# Mutating a nanobody against ribosomal protein eS17

The target was small ribosomal subunit protein eS17 from Halobacteria.

Target sequence: MPVQPDYVKKVGGILLERYPEAFTDDFDRNKESVTVLTNVDSKSVRNRIAGYITRRGGEPPRTVEREPSSTAE

Starting nanobody, numbered sequentially along the chain: QVQLQESGGGLVQPGGSLTLSCAASGYDASKKVMGWFRQAPGKENEGVAAISSNGVYTTYADSVKGRFTISRDNAKDTVYLRMNSLKPEDTAIYYCASIRILTLSEDYVEYWGQGTQVTVSS

Predicted starting complex, target first:
Amino acid sequence: MPVQPDYVKKVGGILLERYPEAFTDDFDRNKESVTVLTNVDSKSVRNRIAGYITRRGGEPPRTVEREPSSTAE
Amino acid sequence: QVQLQESGGGLVQPGGSLTLSCAASGYDASKKVMGWFRQAPGKENEGVAAISSNGVYTTYADSVKGRFTISRDNAKDTVYLRMNSLKPEDTAIYYCASIRILTLSEDYVEYWGQGTQVTVSS
């Protein structure tokens, strides 16, 4: 089945929400984490998922706490 | 062709233990997210436990946490489910599965095993 853009965001979001400790702001580390947490065969699709995660700094989407509320204090 | 074969099922008394094994062929399971599902008569299929390809990440259904342990031996291409403190409610056919994402949703299952019966009865 062809990979849709929504698939990359859906999978990346699930991984970030469920396994936030697996991800950082480092793309190469995030690629490895996607590889061990999924059975996605396509290297291109894995890289796109890892890229999505890296652009978010390795942090899950916020649905409740937003506004730069100073998780920096 | 991909084949997943479970073993280790059987009859056990409440409070007893069993260890299920899943062997894969036609598929390099050592690089795959794998898990266990179960179906009791008249009930929906339920995800039980799943494990990442490197064994570092696991997830469990709330109903089995603290009693069941998933593990793997990638040198043998084998995944295990150690089941302790078994209850009659654990009676089901247990299926090994490969799963596209480390989650307990059957929507992401790629391949199903053939199933092994576990019966917990006095």

All structures and outcomes here were computed, and none was confirmed by experiment.

## Round 1: I101→R/L102→S/Y108→A

These three CDR3 mutations were predicted to impair binding severely. In the starting design, I101 packed against target V11, while L102 packed and made backbone hydrogen bonds with target Y19 and L37. Binder Y108 only grazed target K10 and I14. The variant could not be placed reliably, perhaps because charged and polar groups suited this hydrophobic patch poorly. The starting design remained the current lead.

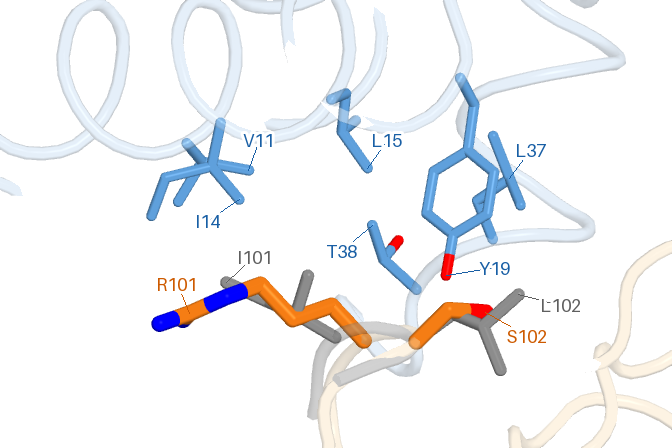
I101→R and L102→S near target V11, Y19 and L37, with the variant laid onto the earlier pose (old side chains gray, new ones orange, target blue). Dashes in these pictures mark polar contacts in a single prediction; only those that persist from model to model count as bonds in the text.

## Round 2: S52→Y/S53→D/E110→D

With S52→Y/S53→D/E110→D, the modelled interaction got much weaker. In CDR2, S52 had brushed target V36 and L37, and S53 had formed a backbone-to-backbone hydrogen bond with V36. In CDR3, E110 had packed against and hydrogen-bonded to target N39. No dependable pose emerged, so crowding by tyrosine or the shorter reach of D110 could only be guessed at.

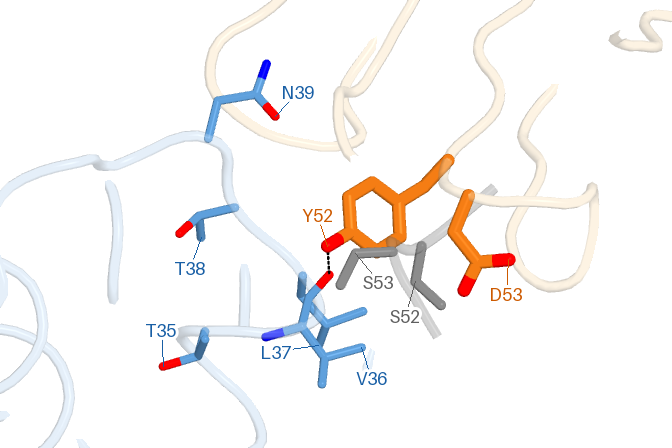
S52→Y and S53→D beside target V36 and L37.

## Round 3: I99→L/I101→L

Exchanging both CDR3 isoleucines for leucine was predicted to impair binding. Position 99 kept its backbone hydrogen bond to target N39, but L101 packed against target I14 and T38 instead of V11. The two amino acids differ only in branching, which suggested that shape mattered here as well as hydrophobicity.

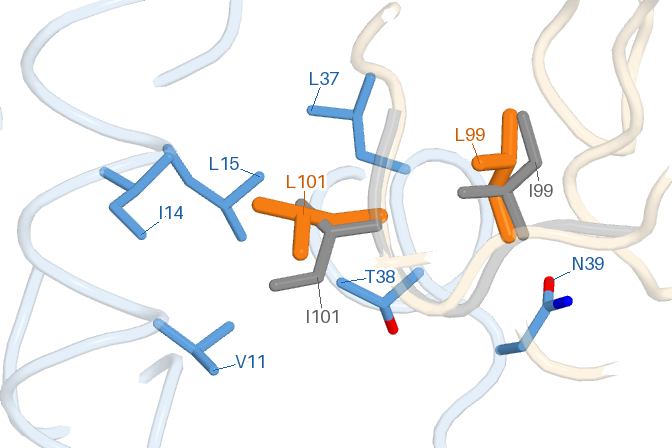
I99→L and I101→L with target V11, I14, T38 and N39.

## Round 4: K32→R/Y57→W/T103→L

The modelled interaction got stronger with K32→R/Y57→W/T103→L, and this variant became the current lead. In CDR1, R32 kept the lysine's packing on target N39 and salt bridge to target D41, adding a hydrogen bond to the N39 backbone. In CDR2, W57 retained target A22 and L37, gave up V36 and reached Y19 and E21. In CDR3, T103 had made no lasting contact, whereas L103 packed against target I14 and R18.

The larger nonpolar side chains plausibly covered more of the target's helical surface, though no single mutation could be credited.

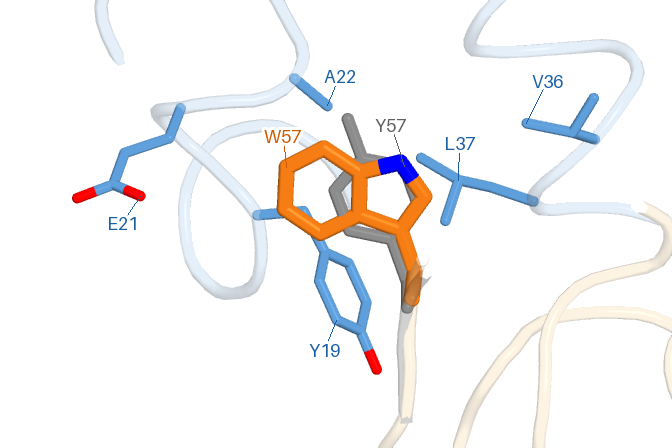
Y57→W among target Y19, E21, A22, V36 and L37.

## Round 5: R32→F/N54→W/S98→R

Predicted binding fell sharply with R32→F/N54→W/S98→R. F32 still packed against target N39, but its uncharged ring could supply neither the hydrogen bond nor the salt bridge to target D41, a likely cost. W54 met target V36 as asparagine had, and R98, like serine, hardly reached N39. Binder E110 also lost its packing on N39.

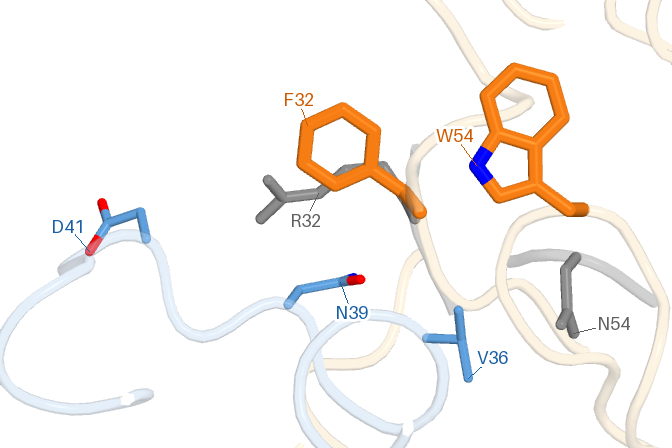
R32→F and N54→W near target V36, N39 and D41.

## Round 6: V33→L/N54→M/R100→Q

This combination made the modelled interaction far weaker. In CDR1, L33 kept valine's packing on target L37, T38 and N39, and Q100 kept the backbone hydrogen bond with N39, but M54 lost hold of target V36. Unchanged binder residues suffered too: R32 and S53 lost their hydrogen bonds to the target backbone, and E110 its packing on N39. The bulkier leucine may have nudged the two proteins out of register.

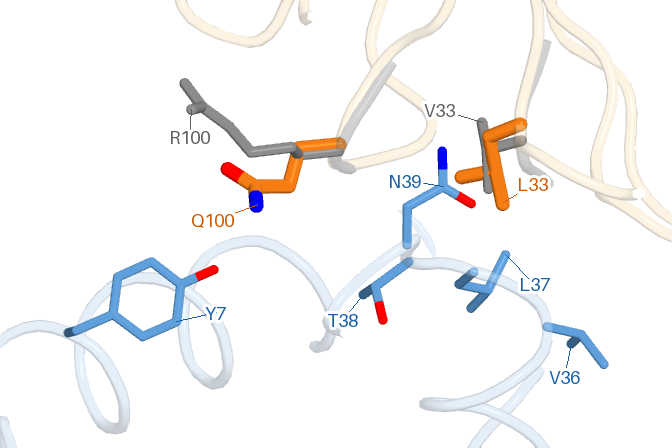
V33→L and R100→Q with target L37, T38 and N39.

## Round 7: R100→L/D107→S

These two CDR3 mutations were predicted to improve binding and were carried into the current lead. L100 preserved arginine's backbone hydrogen bond with target N39 and added packing against N39 and V40, as a nonpolar side chain beside a valine might. Position 107 had no stable target contact before or after. Leucine therefore offered the more visible explanation, although it was not tested alone.

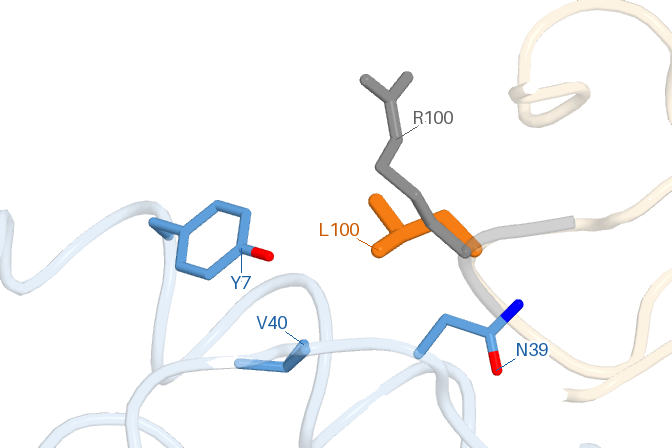
R100→L near target Y7, N39 and V40.

## Round 8: S52→E/S53→I

Replacing the CDR2 serines with glutamate and isoleucine weakened the modelled interaction. E52 packed against target V36 and L37, which serine had only skimmed, and I53 packed against V36. However, the backbone hydrogen bond from position 53 to V36 disappeared, as did binder N54's packing there. The larger side chains probably held the backbones apart.

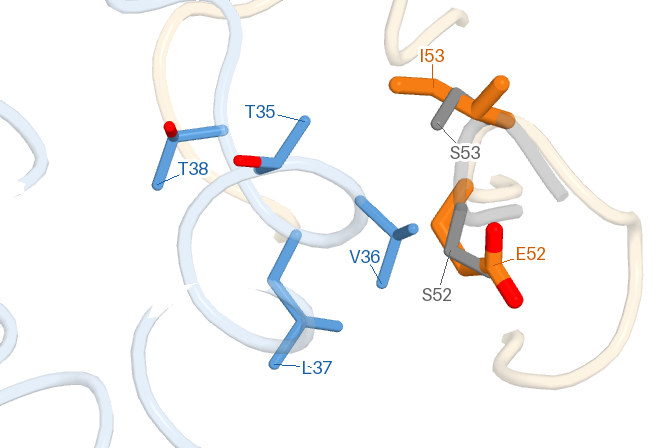
S52→E and S53→I beside target V36 and L37.

## Round 9: S52→T/S53→T

Threonine at both positions was predicted to impair binding greatly. T52 packed against target V36 and L37, but T53 made only glancing contact with V36, without the backbone hydrogen bond. Threonine keeps serine's hydroxyl, so the extra methyl groups seemed enough to disturb the fit. The contacts did not explain why this fared worse than the bulkier pair before it.

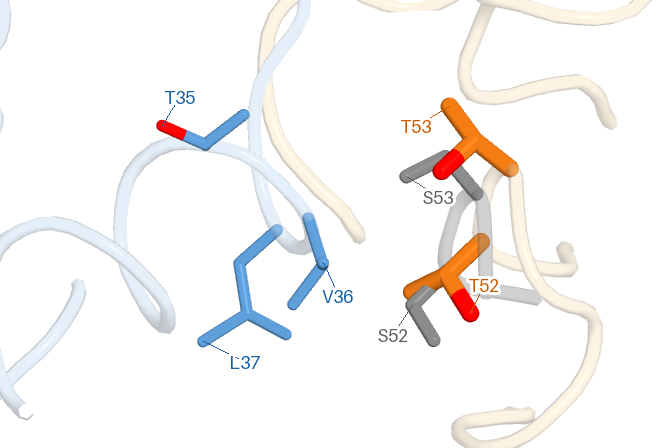
S52→T and S53→T next to target T35, V36 and L37.

## Round 10: V33→T/L103→K

The modelled interaction became much weaker with V33→T/L103→K. T33 kept its backbone hydrogen bond to target N39 and gained hydrogen bonds to N39 and the target V36 backbone, but lost valine's packing on L37, T38 and N39. K103 lost target I14 and packed only against R18, another positive residue. The new polar contacts apparently did not repay the lost packing.

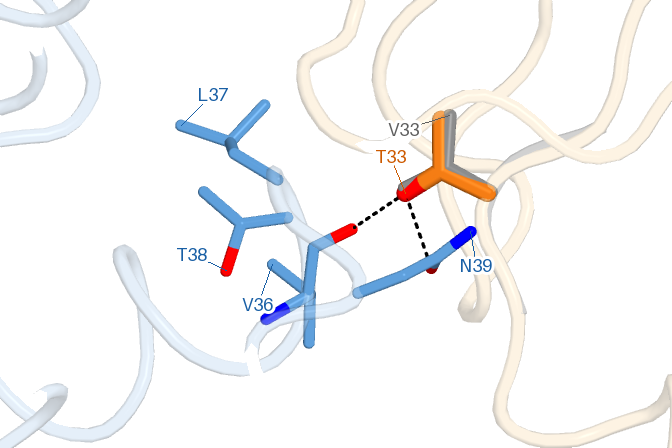
V33→T with target V36, L37, T38 and N39.

## Round 11: S52→Y/S53→A

A large loss of predicted binding followed S52→Y/S53→A. The serines had sat close to target V36 and L37, with S53 hydrogen-bonded to the V36 backbone, but the variant had no trustworthy pose. Y52 had also featured in round 2, making its bulk a reasonable suspect, though removing the S53 hydroxyl could have contributed.

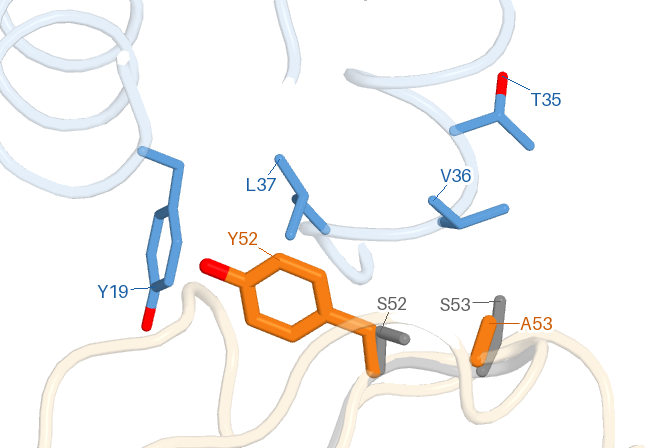
S52→Y and S53→A near target V36 and L37, with the variant laid onto the earlier pose.

## Round 12: Y27→F/S52→D

Y27→F/S52→D was predicted to impair binding. In CDR1, F27 lost the tyrosine's faint contact with target N39, while D52 touched target V36 and L37 as lightly as serine had. These small differences explained little, although a carboxylate beside two hydrophobic residues may have been unfavorable.

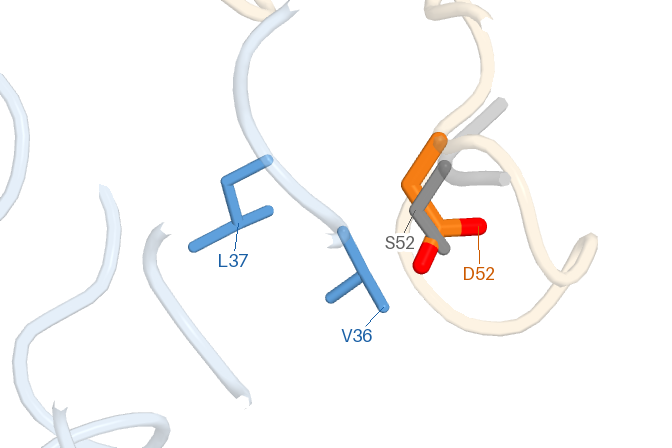
S52→D beside target V36 and L37.

## Round 13: W57→H/L102→I

With W57→H/L102→I, the modelled interaction got weaker. H57 still packed against target Y19, A22 and L37 but no longer reached E21. I102 reproduced leucine's packing and backbone hydrogen bonds with Y19 and L37. The smaller ring at 57 was the more evident cause, though altered branching at 102 could not be excluded.

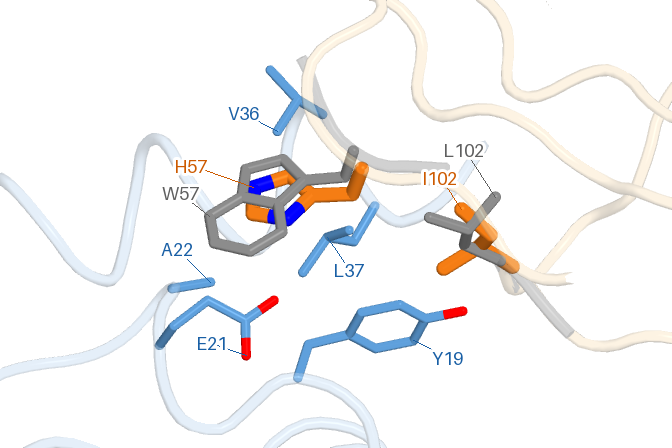
W57→H and L102→I among target Y19, E21, A22 and L37.

## Round 14: D28→G/V56→A

D28→G in CDR1 and V56→A in CDR2 strengthened the modelled interaction, and both joined the current lead. Neither position made a persistent target contact before or after, so direct contacts did not account for the gain. Smaller residues may have let the loops settle more easily.

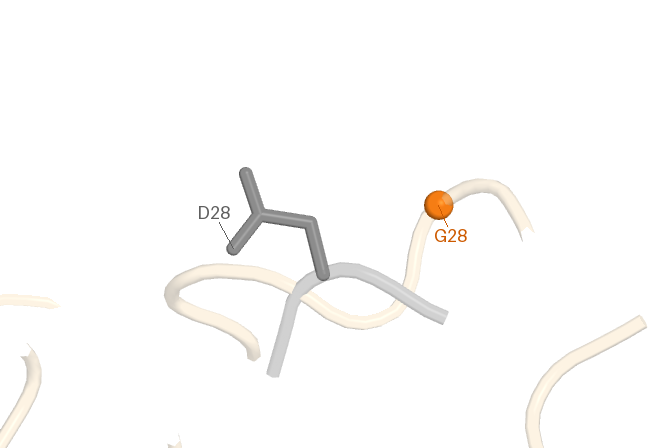
D28→G, with the old binder laid onto the new pose and no target residue near enough to draw.

## Round 15: R32→N/N54→Y

Predicted binding declined with R32→N/N54→Y. N32 hydrogen-bonded to the backbones of target T35 and T38 and, through its own backbone, to N39, but lost arginine's N39 packing and D41 salt bridge. Y54 still packed against target V36. Elsewhere in the binder, K31 gained packing on N39, S53 lost its backbone hydrogen bond with V36, and L103 lost target I14. As in round 5, the positive charge at 32 appeared hard to replace.

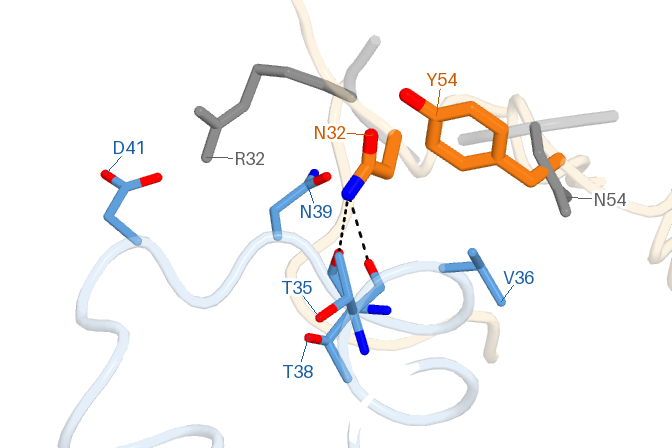
R32→N and N54→Y with target T35, V36, T38, N39 and D41.

## Round 16: V33→N/L103→K

This pair was predicted to impair binding heavily. N33 kept valine's contacts and added hydrogen bonds to the backbones of target V36 and L37. K103 again packed against target R18 alone, while binder Y108 picked up target I14. Since this variant and that of round 10 shared K103, a positive charge beside R18 was a plausible culprit, though burying a polar group at 33 may also have been costly.

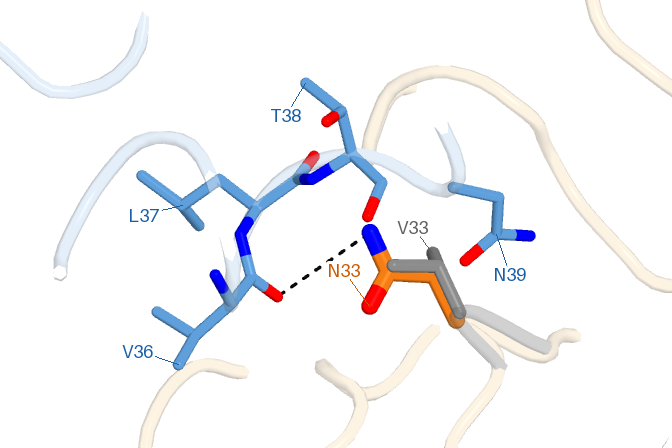
V33→N against target V36, L37, T38 and N39.

## The final design and what the predictions favored

The best design came from round 14 and carried D28→G/K32→R/V56→A/Y57→W/R100→L/T103→L/D107→S. Its interface was modelled with confidence, and its predicted binding was far stronger than at the start.

Final sequence: QVQLQESGGGLVQPGGSLTLSCAASGYGASKRVMGWFRQAPGKENEGVAAISSNGAWTTYADSVKGRFTISRDNAKDTVYLRMNSLKPEDTAIYYCASILILLLSESYVEYWGQGTQVTVSS

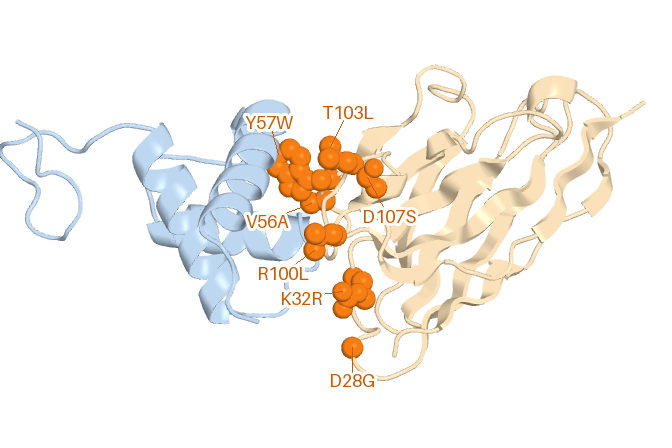
The whole final complex, with the target pale blue, the binder pale orange and the side chains that differ from the start as orange spheres.

The predictions favored a close fit along target V36 to D41, centered on N39. Binder V33, I99, L100 and L102 made backbone hydrogen bonds to this stretch, as did S53, while E110 hydrogen-bonded to N39 and N54 packed against V36. The preferred side chains were small serines at 52 and 53, a compact nonpolar valine at 33, and arginine at 32 to pair with target D41.

Around that core, the predictions favored hydrophobic coverage: binder L100 on target V40, I101 on V11 and I14, L102 on Y19 and L37, L103 on I14 and R18, and the broad ring of W57 across Y19, E21, A22 and L37.

Because mutations came in groups, these preferences were inferences. The predictions argued against enlarging binder positions 52 and 53, removing the charge at 32, making 33 bulkier or polar, and placing charged or polar side chains at 101 to 103. Added contacts tended not to help when existing backbone hydrogen bonds or hydrophobic packing were lost alongside them.